# Reading a minibinder interface on a polymerase beta domain protein

The target is a DNA polymerase beta domain protein region from Chloroflexota. Its binding site combines helical surfaces with neighboring strands and loops, and the binder is a helical miniprotein of 77 residues.

Target sequence: MGADISFDTIFADTPVVVAWLFGSRAGGRVHARSDFDIAVLFAPETTREERARWRLELIGRLSAAYRSDAIDLAVLNDAPPLLRYEALRPRHVLYNRNDEERVAFEVRTMQEWFDWAPRYRRMLRARMKQFAEGNVRLGP

Starting binder: HRSLIERFAEALENGDLEAAEEILEQEPGFDIREFRRLLNSGDKDAIIEFIRSSDLSPAFANLLIAMIELAFEEDEQ

Predicted complex (target, then binder):
Amino acid sequence: MGADISFDTIFADTPVVVAWLFGSRAGGRVHARSDFDIAVLFAPETTREERARWRLELIGRLSAAYRSDAIDLAVLNDAPPLLRYEALRPRHVLYNRNDEERVAFEVRTMQEWFDWAPRYRRMLRARMKQFAEGNVRLGP
Amino acid sequence: HRSLIERFAEALENGDLEAAEEILEQEPGFDIREFRRLLNSGDKDAIIEFIRSSDLSPAFANLLIAMIELAFEEDEQ
């Protein structure tokens, strides 16, 4: 077995508050863009431009650490509400700067989801109906 | 710039069904015609089983299942 990756080394000098691993690393079938789906939450004082720069830097660090070019990194600060809510499902935590910041994110996300969910559910129902009818695009 | 999961979720939120469909069409082993047939059936459990049996990544499958659960959530009878 290989040595474990040192996620503290990857994240400790960054504004990352929490990082998670989504999904399976591999099954019998590998989707090229989804072998390692990672989510990060950056500190709230970061700007969007800073987060974009850090995303590229962290993809590089994670690719080196996993010895894989199949890293896909989602930034939860800018993510849609359902994806933020999915971050609360059981998953593998890679890095957690401190428990208080993680818990604050979890509470805020649950509160926001309660407010957002009825509207999001209605939107999803409409989208699934349109999808079932074969999309609304024109022409053959 | 953005993950596949972010792009799919955003496409649906924006009503860009063509983009969402294109993402699913490019997935190996995902039969979008069968997915549509199952959506029309309204059978939530069958749709979820189809997604679980597909070749979608676990992260993508979990997101899609969550969307189906929200969209097909029943009112109390």

At the outset, binder helix 1 lies against target Ala74, Pro80 and Leu83, while helices 2 and 3 gather around target Phe131. Helix 5 runs from target Phe22 past Leu82 to Leu124 and Met128.

Every structure and outcome here is a computed view of the interface, with no laboratory measurement behind it. Each mutant is compared with its parent, the best design up to that point.

## 1. D55E/L70D

The verdict on D55E/L70D is greatly reduced predicted binding. In the parent, Leu70 nestles against target Leu82, Trp113 and Leu124, while binder Asp55 has no lasting partner. The mutant cannot be placed reliably on the target. Burying a charge in that hydrophobic patch is a plausible cause, although the swaps are not separated.

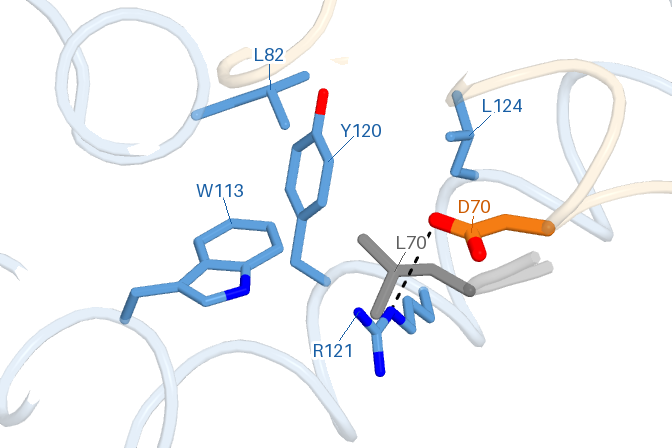
L70D, with the old side chain in gray, the new one in orange, and target residues including Leu82, Trp113 and Leu124 in blue. In every panel, a dashed line is a polar contact in that particular model; the text goes by what most predictions agree on, which may be fewer bonds.

## 2. R36F/E73Y

Against the parent, R36F/E73Y is predicted to bind worse. Binder Phe36 still touches target Phe131 but cannot donate arginine's hydrogen bond to its backbone. Binder Tyr73 stays against target Arg121 but loses glutamate's salt bridge. Either polar loss could matter.

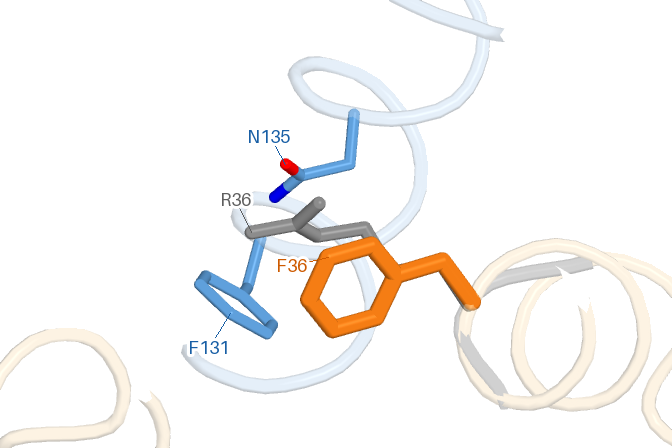
R36F near target Phe131 and Asn135, with the old binder overlaid on the new pose.

## 3. E21F/L70A

At a glance, E21F/L70A seems to hurt modelled binding. Binder Phe21 keeps contact with target Phe131 but drops the hydrogen bond to Asn135. Binder Ala70 meets target Tyr120 in place of Leu82, Trp113 and Leu124, and the pose shifts. Alanine may be too small for that patch, though either swap could contribute.

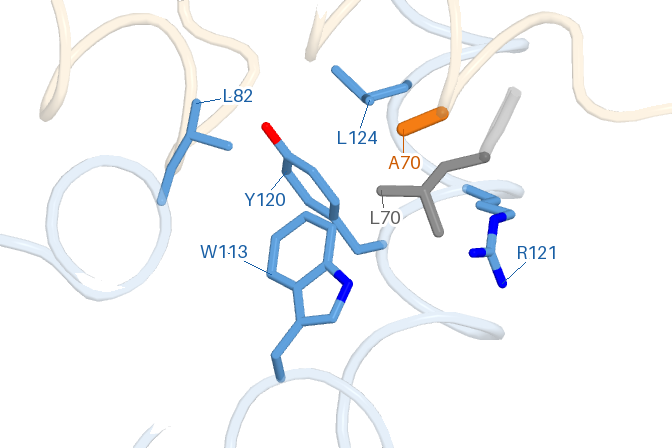
L70A among target Leu82, Trp113, Tyr120 and Leu124.

## 4. K44P/E73S

For K44P/E73S, the predicted verdict is unchanged binding, so the parent stays. Binder position 44 makes no stable contact before or after. Ser73 only grazes target Arg121, giving up the salt bridge and the backbone hydrogen bonds to Arg121 and Arg125. Those interactions therefore look dispensable.

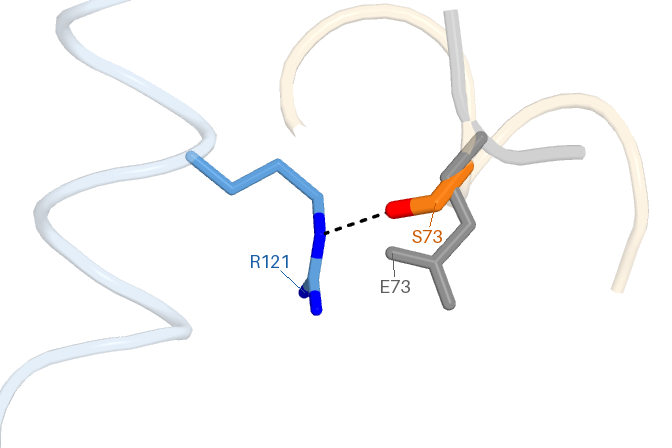
E73S beside target Arg121.

## 5. L39D

Compared with the parent, L39D comes out worse in predicted binding. Binder Leu39 rests on target Met128, Phe131 and Ala132, whereas aspartate merely brushes Met128 and Ala132. A short, charged side chain probably covers this nonpolar surface poorly and is costly to strip of water.

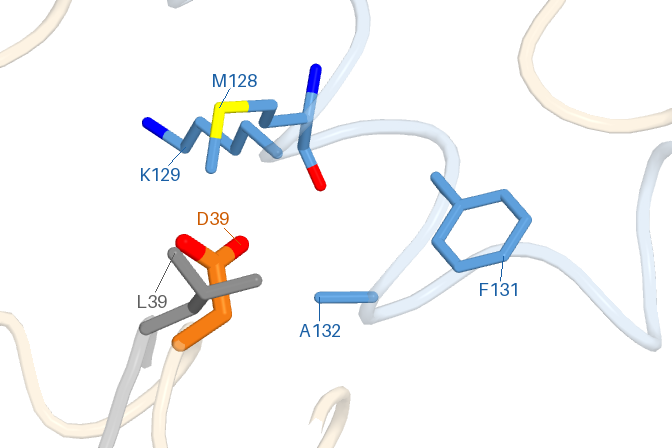
L39D facing target Met128, Phe131 and Ala132.

## 6. A66L

A66L looks binding-neutral in the prediction and is not kept. Binder Ala66 touches target Glu86, while leucine reaches Leu82 and Tyr85 instead. Helix 1 both gains and loses contacts, so the added bulk may simply trade one fit for another.

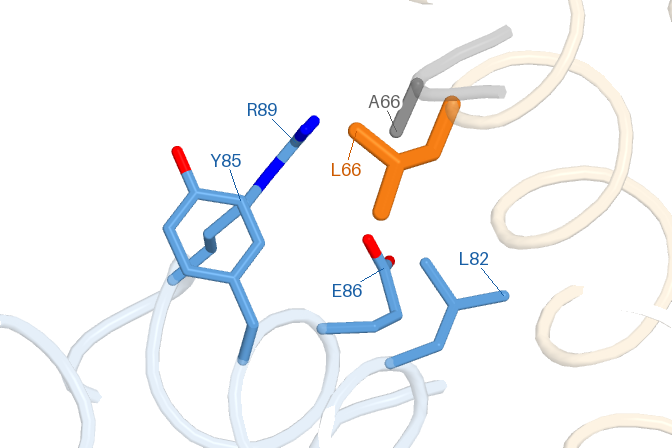
A66L near target Leu82, Tyr85 and Glu86.

## 7. L4R

The verdict on L4R is improved predicted binding. Binder Leu4 has no consistent partner, but arginine forms salt bridges with target Asp35 and Asp72. Its long, positive side chain appears to recruit an acidic patch that leucine cannot use. This mutant becomes the parent.

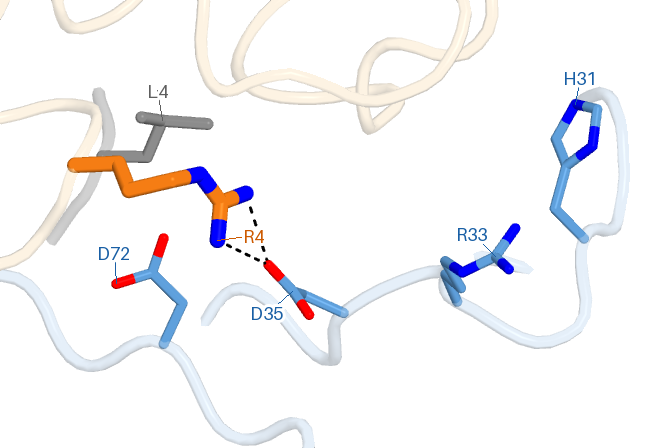
L4R with target His31, Arg33, Asp35 and Asp72.

## 8. E21K

Set against the new parent, E21K is equivalent in computed binding and is not adopted. Both glutamate and lysine lie against target Phe131. Tolerance of the charge reversal suggests that this contact relies on the side chain's carbon stem more than its tip.

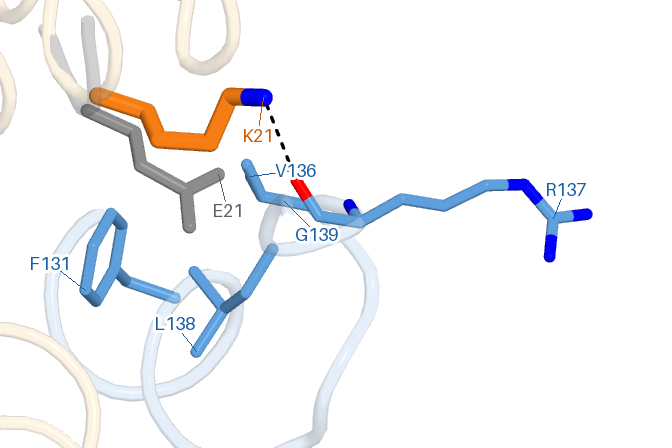
E21K near target Phe131, Val136 and Arg137.

## 9. R36L

A quick look at R36L suggests weaker predicted binding. Leucine touches target Phe131 but loses the hydrogen bond to its backbone, and binder Asn40 loses its bond to the backbone of target Ala132. Together with the earlier phenylalanine mutant, this suggests that the end of the target helix favors a hydrogen bond donor here.

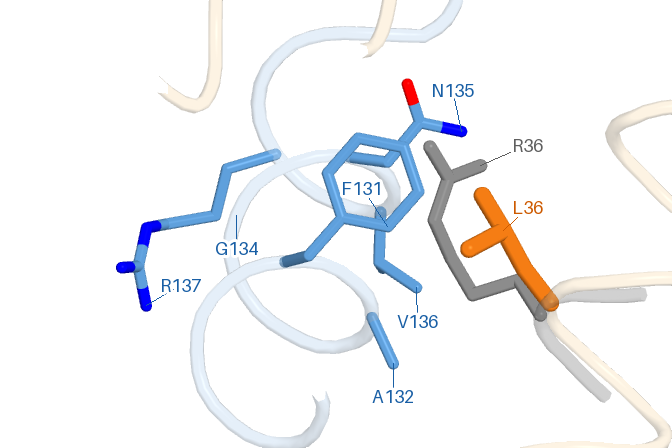
R36L beside target Phe131, Ala132 and Gly134.

## 10. L63Y

For L63Y, the computed verdict is improved binding. Binder Leu63 contacts target Leu82, while tyrosine spans Leu82 and Leu83. The broad ring probably covers this hydrophobic surface more fully, even though binder Met67 lets go of target Leu82. L63Y joins L4R in the parent.

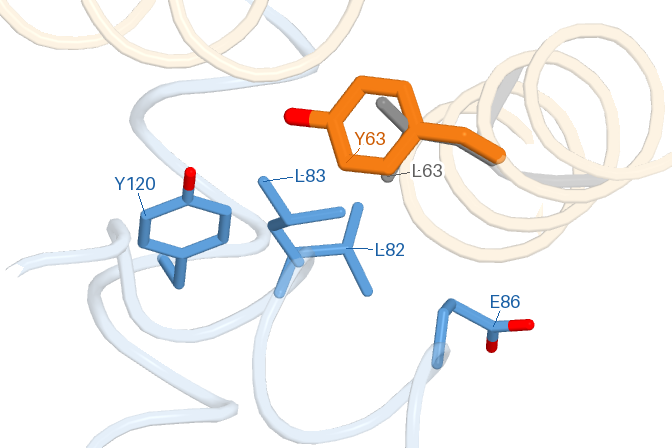
L63Y with target Leu82, Leu83, Glu86 and Tyr120.

## 11. F35L/E74W

Relative to the parent, F35L/E74W is expected to bind worse. Binder Leu35 still meets target Phe131, and binder Trp74 leans on target Arg121, which glutamate only skims. Elsewhere, binder Ala71 loses contact with target Leu124, and binder Glu73 loses its backbone hydrogen bond to target Arg125. The end of helix 5 may be loosened, but neither swap can be singled out.

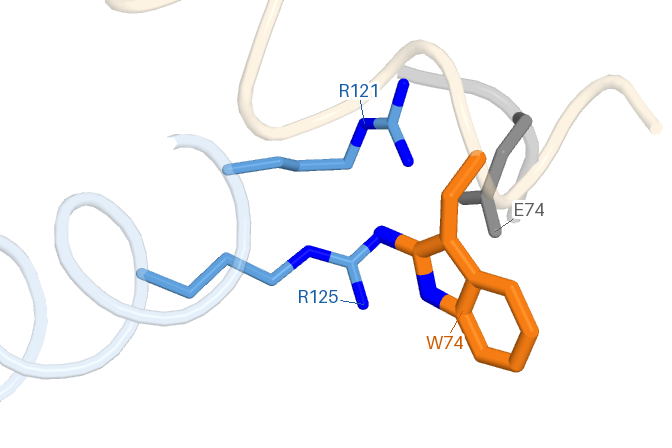
E74W near target Arg121 and Arg125.

## 12. I5L

On a first pass, I5L seems to hurt predicted binding. Leucine keeps isoleucine's contact with target Leu83 and adds Phe22, while binder Leu39 loses touch with target Phe131. These contacts do not clearly explain the decline.

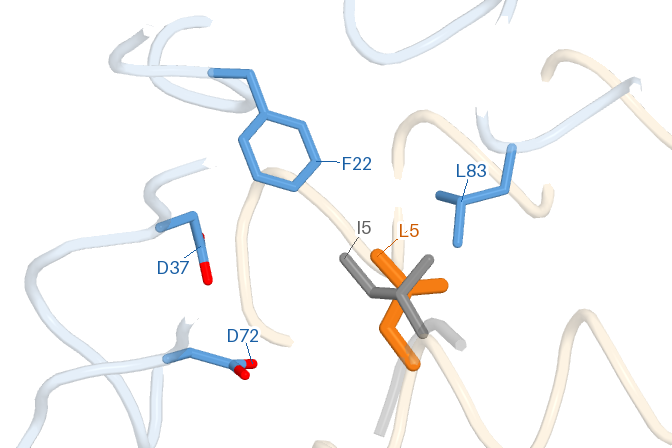
I5L among target Phe22, Asp37, Asp72 and Leu83.

## 13. A59G

The verdict on A59G is unchanged predicted binding, and the parent stands. Binder Ala59 sits against target Phe22 and Asp37. Glycine gives up that packing but makes a backbone hydrogen bond to Asp37, which may compensate.

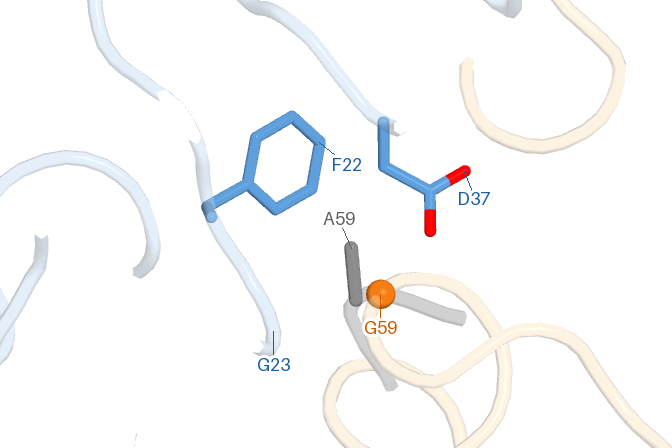
A59G beside target Phe22, Gly23 and Asp37.

## 14. R2K/L12I

Against the parent, R2K/L12I is predicted to bind better, and both swaps carry forward. Binder Arg2 holds its positive charge near target Arg55. Lysine instead packs against Arg55, though its charge now approaches target Arg48.

In helix 1, Ile12 retains leucine's packing and backbone hydrogen bond with target Arg127 but leaves Leu124 and Met128, while binder Glu10 gains contact with target Pro80. These mixed changes offer no clear explanation, and neither swap can take sole credit.

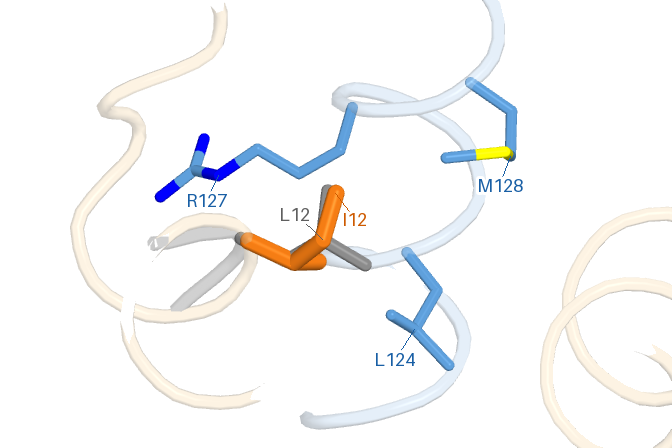
L12I with target Leu124, Arg127 and Met128.

## 15. L17Y

As modelled, L17Y seems binding-neutral, so it is left behind. Binder Leu17, in helix 2, touches target Gln130, and tyrosine adds Arg127 and Phe131. However, binder Glu21 parts from target Phe131 and binder Leu70 from target Leu82, perhaps cancelling the gain.

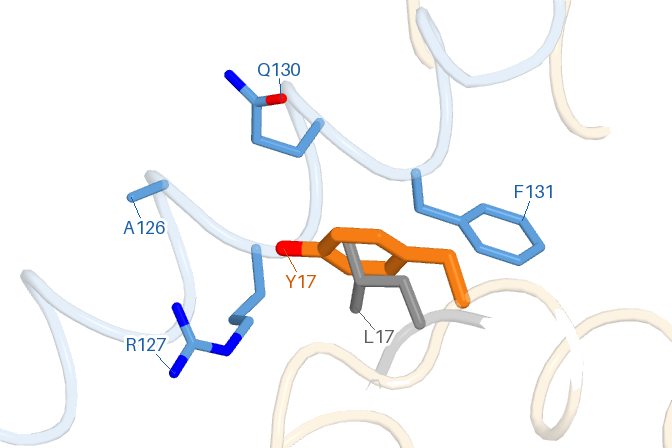
L17Y near target Ala126, Arg127, Gln130 and Phe131.

## 16. S3R/L17Y

The verdict on S3R/L17Y is reduced predicted binding. Binder Tyr17 makes the same contacts as in the neutral single mutant, which points to S3R, at least in this pairing. Binder Ser3 rests against target Asp72. Arginine makes a backbone hydrogen bond there but also presses against target Arg55, where repulsion between positive charges may outweigh the gain.

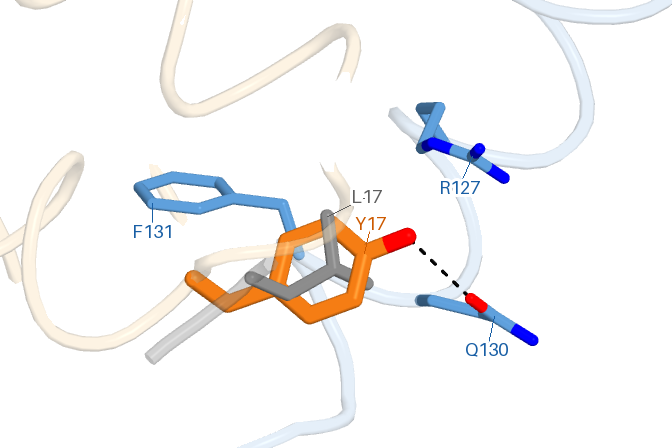
L17Y beside target Arg127, Gln130 and Phe131.

## The resulting design

The best design is mutant 14, which carries R2K/L4R/L12I/L63Y. It is predicted to bind far better than the starting binder, with a confidently modelled interface.

Final binder: HKSRIERFAEAIENGDLEAAEEILEQEPGFDIREFRRLLNSGDKDAIIEFIRSSDLSPAFANYLIAMIELAFEEDEQ

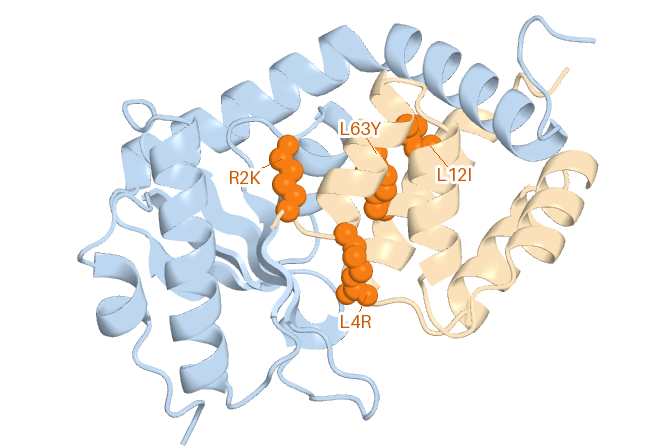
The final complex, with the target in pale blue, the binder in pale orange and side chains that differ from the start as orange spheres.

## What this target wants

The predictions favor a hydrophobic core with specific polar contacts around it. In the core, they favor tyrosine at binder position 63 across target Leu82 and Leu83, and leucine at 39 against target Met128, Phe131 and Ala132. Isoleucine is preferred to leucine at binder position 5. Leucine at 70, facing target Leu82, Trp113 and Leu124, also looks important, though that evidence comes from double mutants.

At the edges, they favor arginine at binder position 4 to pair with target Asp35 and Asp72, and arginine at 36 to bond with the backbone of target Phe131. Binder Lys2 and Ile12 are favored as a pair. Positions 17, 21, 59, 66 and 73 each tolerate at least one alternative, without predicted gain.

The predictions argue against acidic or undersized residues on the hydrophobic patches, nonpolar replacements for binder Arg36, and probably a positive charge at binder position 3 beside target Arg55.